# Fitting a minibinder to a bacterial lysozyme

A lone tryptophan marks this binding site, at the start of a glycine-rich loop. The target is a lysozyme from Gammaproteobacteria, and the binder is a 65-residue minibinder with three helices and a long loop between the second and third.

Target sequence: MNLSEKGFELIKQFEGLRLHAYQCSANVWTIGYGHTAGVRSGDVISVEEADAFLRRDVADAERTINNAVSVSINQHQFDALVSFVFNLGAGNFRSSTLLKKLNAGDYAGAAGELLRWVNAGGQKLAGLERRREAEKMLFETPV

Starting binder: LAEYLRQAVAADDDERRRYVAEMDRFMNSPSPGADPDSPLRNLTDEQAAELFRIARYLRRQLASR

In silico complex, binder last:
């Protein structure tokens, strides 16, 4: 499966858009929706180029979901999971109780597991809560 | 946090794997038991977003090798 426009809109909602290259606090050159590969000082891109970069940058998350999920999922569920893996990484997803419940056919339990991933550094973060809630809402929305 | 992230970006592949593993644990930790001196404590939403972007960057760097 591949990410739909709803999935792209979900990710864009939380990643923010920058059309002019900038350095994050770690001095990594960044542009678009968090794209870093080959970015140099003074780079400028269009919205269309930012979208193309994001489409390439989600490919690893798409593969992670396609390879790890052993049950049928609809497009909204796929999109929500790609957003989750893009944010938190394949390793966290593969070892998660979310994936275990999903592969056992417990879709409602898997949706509930999304809301557990709201911490960073031992602290619950409102931004993570909003992101997980948006992912759960999409996951639970009938196609 | 900035100095931590700069150290992680500058590290060699073995150290980068350690940094990524540490970042992944912090993304998954509901526990209040984190080291109080850790540069990964008391993050704002914006700082956490940057942490997650750098973790993704490092994972991609490691995967390309």
């Amino acid at each position: 499966m591949n990410l739909s426009e709803k999935g792209f809109e979900l990710i864009k909602q939380f990643e923010g858009l920058r059309l002019h290259a900038y350095q994050c606090s770690a001095n990594v050159w960044t542009i678009g929706y968090g794209h870093t590969a080959g970015v140099r000082s003074g780079d400028v891109i269009s919205v269309e180029e930012a979208d193309a970069f994001l489409r390439r940058d989600v490919a690893d998350a798409e593969r992670t979901i396609n390879n790890a999920v052993s049950v049928s999922i609809n497009q909204h569920q796929f999109d929500a999971l790609v957003s989750f893996v893009f944010n938190l990484g394949a390793g966290n997803f593969r070892s998660s109780t979310l994936l275990k419940k999903l592969n056992a056919g417990d879709y409602a339990g898997a949706a509930g597991e999304l809301l557990r991933w709201v911490n960073a550094g031992g602290q619950k973060l409102a931004g993570l809560e909003r992101r997980r809630e948006a992912e759960k809402m999409l996951f639970e929305t009938p196609v | 946090l900035a100095e931590y992230l700069r150290q992680a970006v500058a590290a060699d592949d073995d150290e980068r794997r350690r940094y990524v593993a540490e970042m992944d644990r912090f993304m998954n930790s509901p526990s209040p038991g984190a080291d109080p001196d850790s540069p990964l404590r008391n993050l704002t939403d914006e700082q956490a977003a940057e942490l997650f972007r750098i973790a993704r960057y490092l994972r991609r760097q490691l995967a390309s090798r």

Nothing here is measured in a laboratory: structures and outcomes alike are computed. Each candidate is made from, and compared with, the incumbent, meaning the best design so far. Residues belong to the binder unless marked as the target's.

## 1. Phe26His and Ile54Trp

Problem: Phe26, in helix 2, rests against target Gly121, and their backbones share a hydrogen bond. Ile54, in helix 3, contacts target Ala26 and Val28. Would Phe26His with Ile54Trp be predicted to mature affinity?

Solution: No, predicted affinity erodes, and the starting design stays. His26 keeps only the backbone bond, while Trp54 adds target Cys24 to its contacts. Tryptophan may be too bulky among these small side chains, though neither mutation is tested alone.

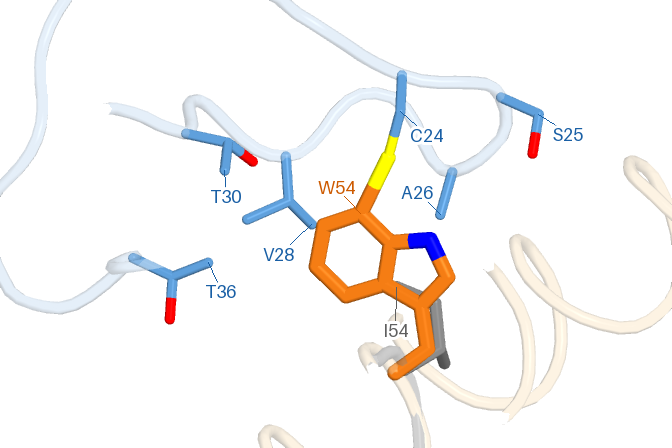
Ile54Trp, with the old side chain gray, the new one orange, and target residues including Cys24, Ala26 and Val28 blue. Dashes in these pictures mark polar contacts in a single prediction; the text counts only contacts that most of the models share.

## 2. Glu50Leu and Arg56Ile

Problem: In helix 3, Glu50 hydrogen-bonds to target Ser25. Arg56 forms a salt bridge with target Glu15 and a hydrogen bond to the backbone of target Phe86. Describe the change in predicted affinity from Glu50Leu with Arg56Ile.

Solution: Predicted affinity falls, so the pair is dropped. Leu50 lies against target Cys24, and Ile56 only grazes target Phe86 and Asn87. Neither side chain can hydrogen-bond, and losing arginine's charge pairing is probably the greater cost.

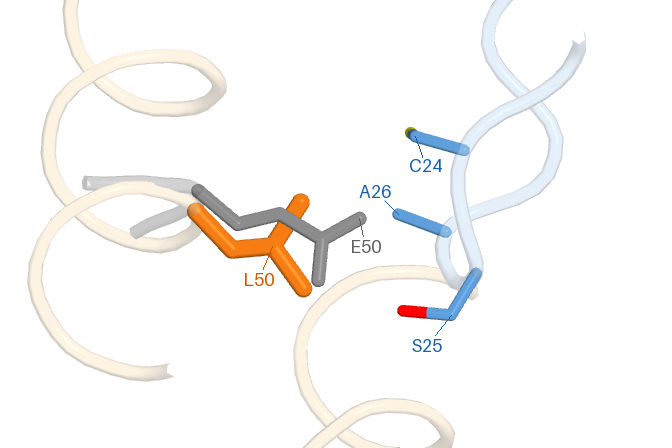
Glu50Leu beside target Cys24, Ser25 and Ala26.

## 3. Ala48Asp and Arg56Met

Problem: Ala48, in helix 3, brushes target Ala120 and Leu125, while Arg56 pairs with target Glu15. A colleague expects Ala48Asp with Arg56Met to bind more poorly than the incumbent. Does the prediction agree?

Solution: Yes, predicted binding is far poorer, and the incumbent stays. The candidate cannot be placed reliably on the target, so no contacts explain the result. Plausibly, putting a charge near nonpolar residues compounds the loss of the salt bridge.

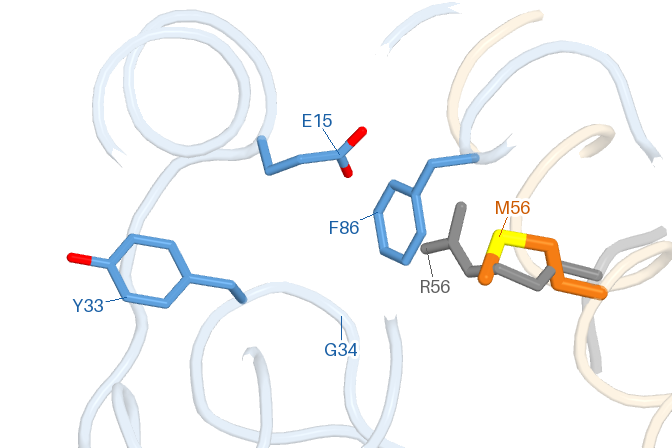
Arg56Met with target Glu15, Tyr33, Gly34 and Phe86.

## 4. Asn28Gln and Ala34Leu

Problem: In the long loop, Asn28 leans on the site's tryptophan, target Trp117, and Ala34 has no consistent target contact. Report the expected binding outcome of Asn28Gln with Ala34Leu.

Solution: Binding is predicted to improve, and this candidate becomes the incumbent. Gln28 keeps the tryptophan contact and hydrogen-bonds to target Asn92, while Leu34 finds no steady partner. Glutamine's extra methylene probably brings its amide within bonding reach, although this pair cannot separate the two contributions.

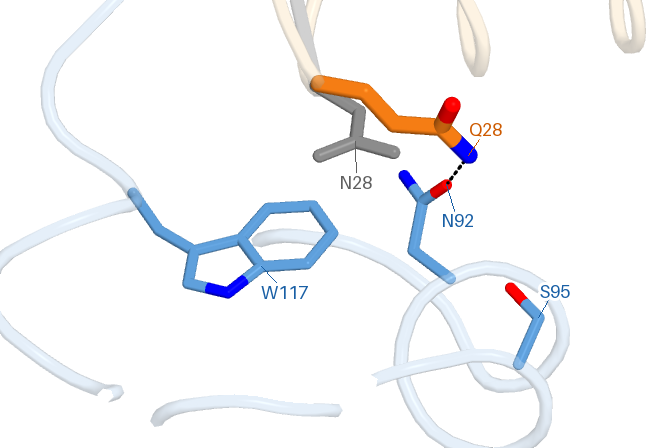
Asn28Gln with target Asn92, Ser95 and Trp117.

## 5. Phe26Ala

Problem: In the new incumbent, Phe26 sits against target Ala120 and Gly121. Would Phe26Ala be a gain or a loss for predicted binding?

Solution: A gain, and it is carried forward. The binder's Ala26 makes a backbone hydrogen bond with target Gly121. Nearby, Ser29 gains a hydrogen bond to target Asn119, and Ser31 one to the backbone of target Gly122. Removing the ring seems to let the binder's loop settle against the target's.

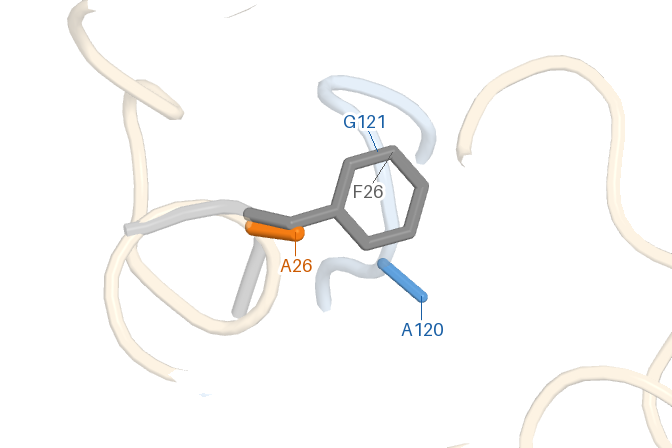
Phe26Ala beside target Ala120 and Gly121.

## 6. Tyr57Trp

Problem: Tyr57, in helix 3, covers target Val28 and Thr36. Would Tyr57Trp be predicted to mature affinity?

Solution: No, predicted affinity stays about flat, and tyrosine remains. Trp57 touches the same residues, suggesting that either aromatic ring covers this patch adequately.

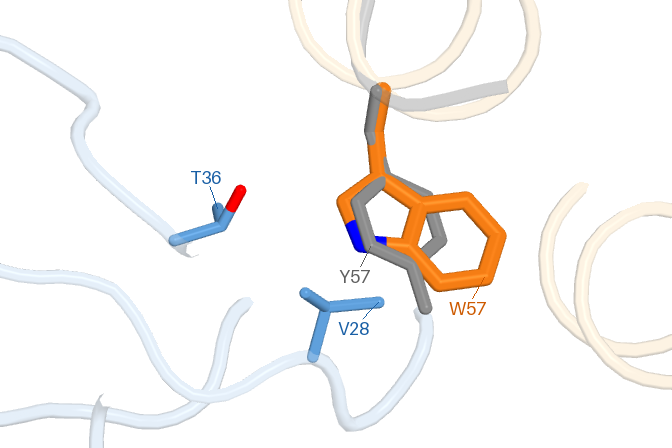
Tyr57Trp with target Val28 and Thr36.

## 7. Arg59Pro

Problem: Arg59, in helix 3, hydrogen-bonds to the backbone of target Leu88 and contacts target Gly89. Describe the change in predicted affinity from Arg59Pro.

Solution: Predicted affinity falls sharply, so arginine stays. Pro59 makes no lasting target contact, and a salt bridge between Asp45 and target Arg130 disappears. Proline lacks the backbone amide hydrogen that a helix relies on, so it may distort helix 3 besides removing arginine's contacts.

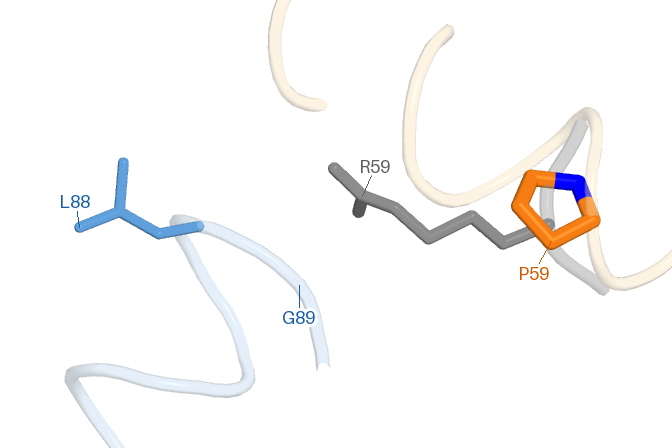
Arg59Pro beside target Leu88 and Gly89.

## 8. Leu34Val and Asp45Trp

Problem: Loop residue Leu34 now touches target Gly121. Asp45, in helix 3, hydrogen-bonds to the backbone of target Gly127 and pairs with target Arg130. Does the prediction support a colleague who expects poorer binding from Leu34Val with Asp45Trp?

Solution: Yes, predicted binding weakens, and neither mutation is kept. Val34 preserves its contact, but Trp45 trades polar bonds for packing against target Gly127 and Leu128, and Ser29 lets go of target Asn119. Aspartate probably suits this spot because the start of a target helix offers free backbone amides to a carboxylate.

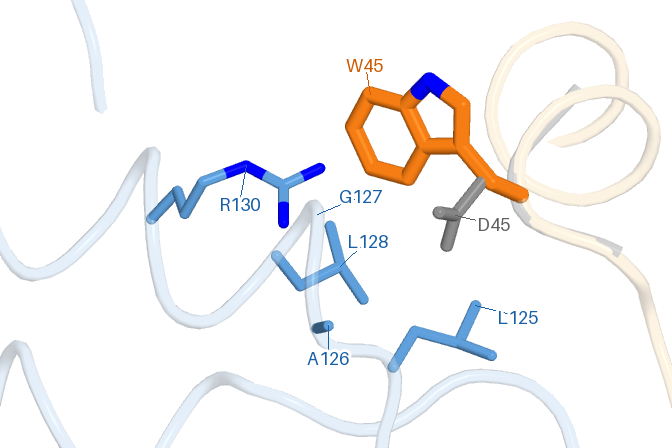
Asp45Trp with target Gly127, Leu128 and Arg130.

## 9. Glu50Ile and Ile54Thr

Problem: Along helix 3, Glu50 hydrogen-bonds to target Ser25 and touches target Cys24, while Ile54 meets target Ala26 and Val28. Report the expected binding outcome of Glu50Ile with Ile54Thr.

Solution: Expected binding is comparable, so the incumbent stays. Ile50 only skims target Ser25, and Thr54 target Ala26. In helix 1, Leu5 gains contact with target Ala26 and Arg6 with target Asn27. Either these compensate, or the original contacts contribute little.

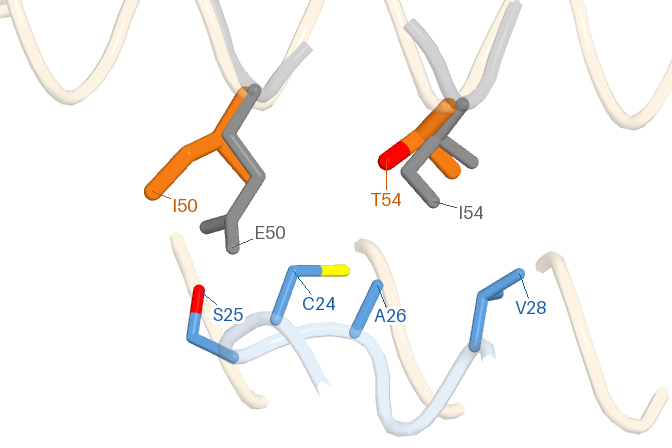
Glu50Ile and Ile54Thr with target Cys24, Ser25, Ala26 and Val28.

## 10. Gln28Asn

Problem: Loop residue Gln28 hydrogen-bonds to target Asn92 and rests on target Trp117. Would Gln28Asn be a gain or a loss for predicted binding?

Solution: A loss, so glutamine is retained. Asn28 still touches the tryptophan but no longer bonds to target Asn92. This reversal isolates position 28 and supports the inference that the amide needs glutamine's longer reach.

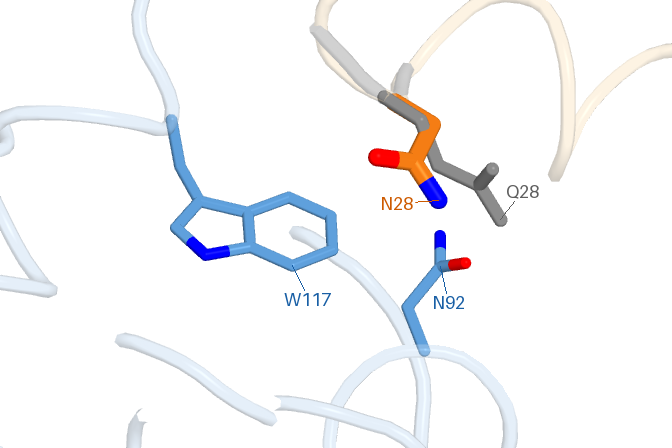
Gln28Asn beside target Asn92 and Trp117.

## 11. Glu50Tyr and Arg56Met

Problem: In helix 3, Glu50 engages target Cys24 and Ser25, and Arg56 engages target Glu15 and Phe86. Would Glu50Tyr with Arg56Met be predicted to mature affinity?

Solution: No, predicted affinity erodes, and the pair is discarded. Tyr50 touches target Cys24 and Met56 touches target Phe86, both without polar bonds. Arg53 takes over the pairing with target Glu15, apparently without making up the difference. Since candidate 9 tolerates losing Glu50, the missing Arg56 is the likelier cause.

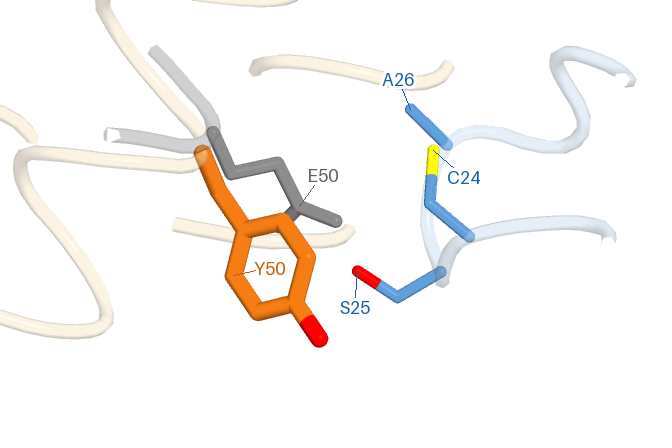
Glu50Tyr with target Cys24, Ser25 and Ala26.

## 12. Ser29Pro and Pro30Gly

Problem: In the loop, Ser29 hydrogen-bonds to target Asn119, while Pro30 has no regular target partner. A colleague expects Ser29Pro with Pro30Gly to bind more poorly. Does the prediction agree?

Solution: No, predicted binding is stronger, making this the incumbent. Pro29 nestles against target Arg116 and Trp117, and Gly30 brushes target Asn119. Ser31 and the Gln28 backbone now hydrogen-bond to that asparagine, and Ser31 also bonds to the backbone of target Gly121. Rigid proline followed by flexible glycine may give a better-fitting turn. The gain comes despite Asp45 losing its salt bridge.

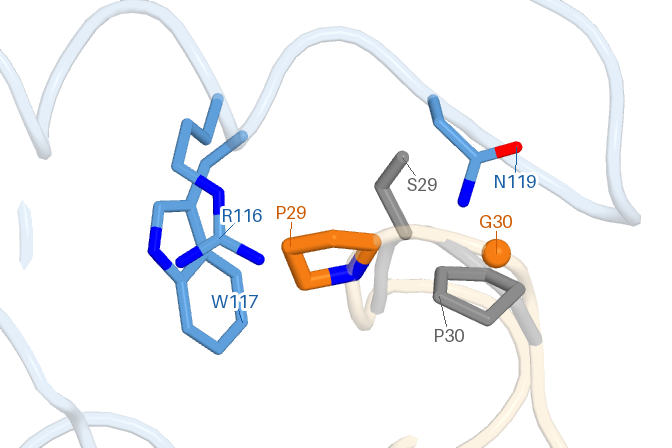
Ser29Pro and Pro30Gly with target Arg116, Trp117 and Asn119.

## 13. Leu5Met and Leu43His

Problem: Leu5, in helix 1, lightly touches target Ser25 and Ala26. The backbone of loop residue Leu43 hydrogen-bonds to target Gln123. Report the expected binding outcome of Leu5Met with Leu43His.

Solution: Expected binding is impaired, so both leucines stay. Contacts at the mutated positions are unchanged and offer no explanation. However, Gln28 and Ser31 lose their newly gained hydrogen bonds, which suggests an indirect shift in the loop.

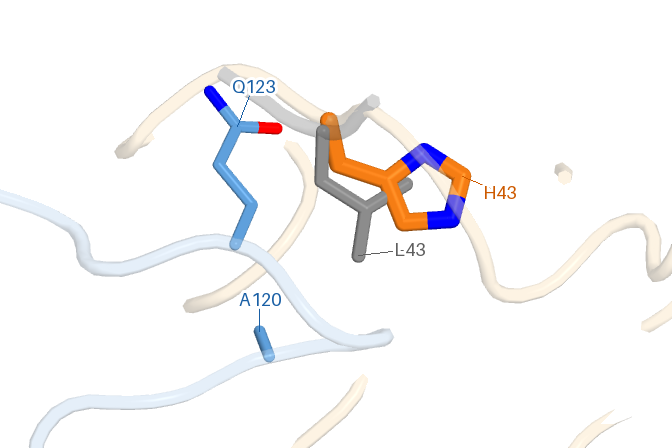
Leu43His beside target Ala120 and Gln123.

## 14. Leu34Tyr and Leu40Ala

Problem: In the loop, Leu34 lies against target Gly121, and Leu40 grazes target Ala120 and Gly121. Would Leu34Tyr with Leu40Ala be a gain or a loss for predicted binding?

Solution: A loss, and the incumbent stands. Both new side chains make only glancing contact, and the same Gln28 and Ser31 bonds vanish again. One or both leucines may help hold the loop in shape.

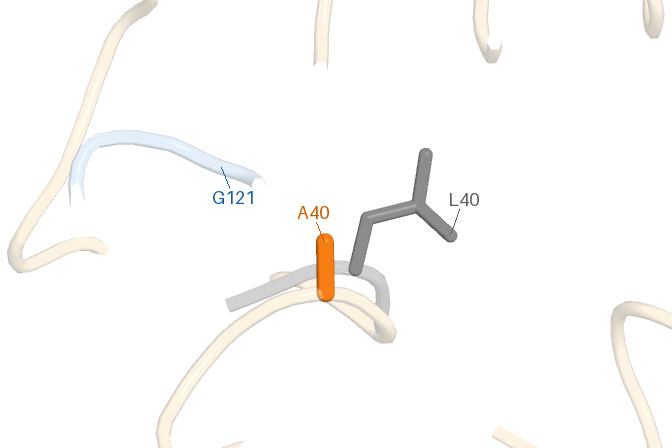
Leu40Ala near target Gly121.

## 15. Arg6Lys

Problem: Arg6, in helix 1, hydrogen-bonds to the backbone of target Ser25 and contacts target Ala26. Describe the change in predicted affinity from Arg6Lys.

Solution: Predicted affinity holds roughly steady, and arginine stays. Lys6 keeps the packing without the hydrogen bond, so that bond probably adds little.

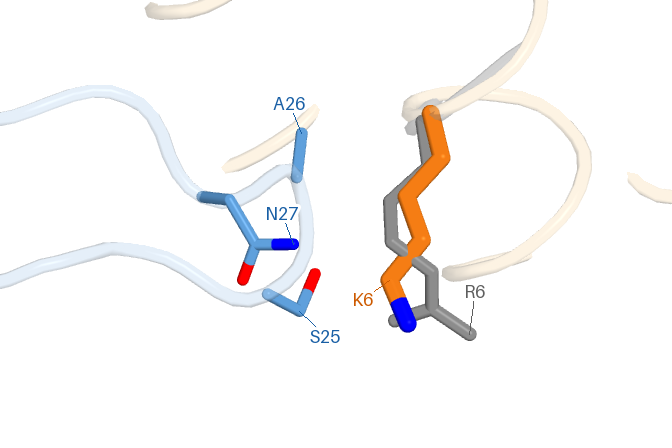
Arg6Lys with target Ser25, Ala26 and Asn27.

## 16. Met27Leu and Ser31Phe

Problem: Met27, in helix 2, contacts target Leu88. Loop residue Ser31 hydrogen-bonds to target Asn119 and the backbones of target Gly121 and Gly122. Would Met27Leu with Ser31Phe be predicted to mature affinity?

Solution: No, predicted affinity erodes, and neither mutation is kept. Leu27 retains target Leu88 and adds target Ala120, while Phe31 lies on the glycines without bonding. Losing serine's hydroxyl is the likelier cause, although it is not tested alone.

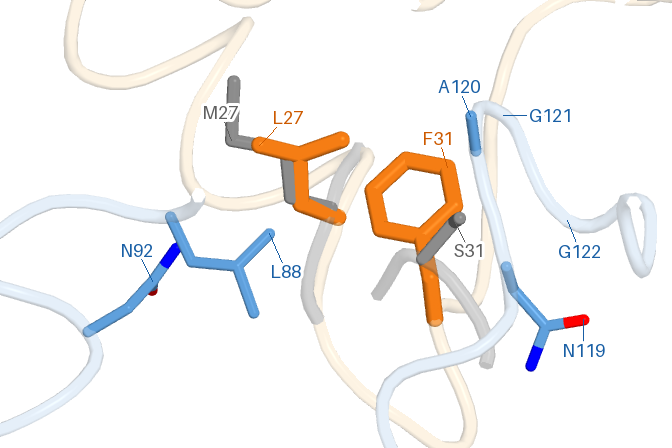
Met27Leu and Ser31Phe with target Leu88, Asn119, Ala120, Gly121 and Gly122.

## What this target wants

The best design is candidate 12, which carries Phe26Ala, Asn28Gln, Ser29Pro, Pro30Gly and Ala34Leu. Its interface is modelled with confidence, and its predicted binding is far better than the starting design's.

Final binder: LAEYLRQAVAADDDERRRYVAEMDRAMQPGSPGLDPDSPLRNLTDEQAAELFRIARYLRRQLASR

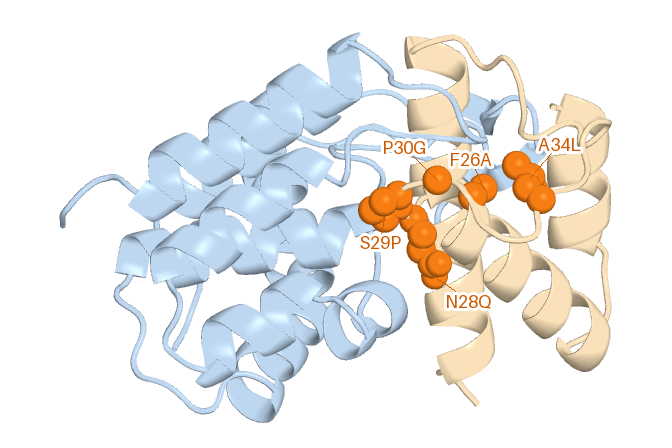
The whole final complex, with the target pale blue, the binder pale orange, and side chains that differ from the start as orange spheres.

The predictions favor a binder loop fitted closely to the target's stretch from Arg116 to Gly122. That means a small residue at position 26, glutamine at 28 to reach target Asn92, proline and glycine at 29 and 30, and probably a small hydrogen-bonding side chain at 31.

On helix 3, they favor arginines at 56 and 59, facing target Glu15 and the backbone around target Leu88, and aspartate at 45, although the evidence for 45 and 56 comes from paired mutations. Phe52 supplies nonpolar contact with target Leu88 and Leu128, and Arg60 pairs with target Asp57, but neither is varied. Positions 6, 50, 54 and 57 accept some substitutions without predicted benefit.

The predictions argue against proline within helix 3 and against nonpolar replacements for those arginines. Less certainly, they disfavor a negative charge at 48, bulky rings at 31, 45 or 54, and replacing the loop's leucines, which may support its shape even where they make little contact with the target.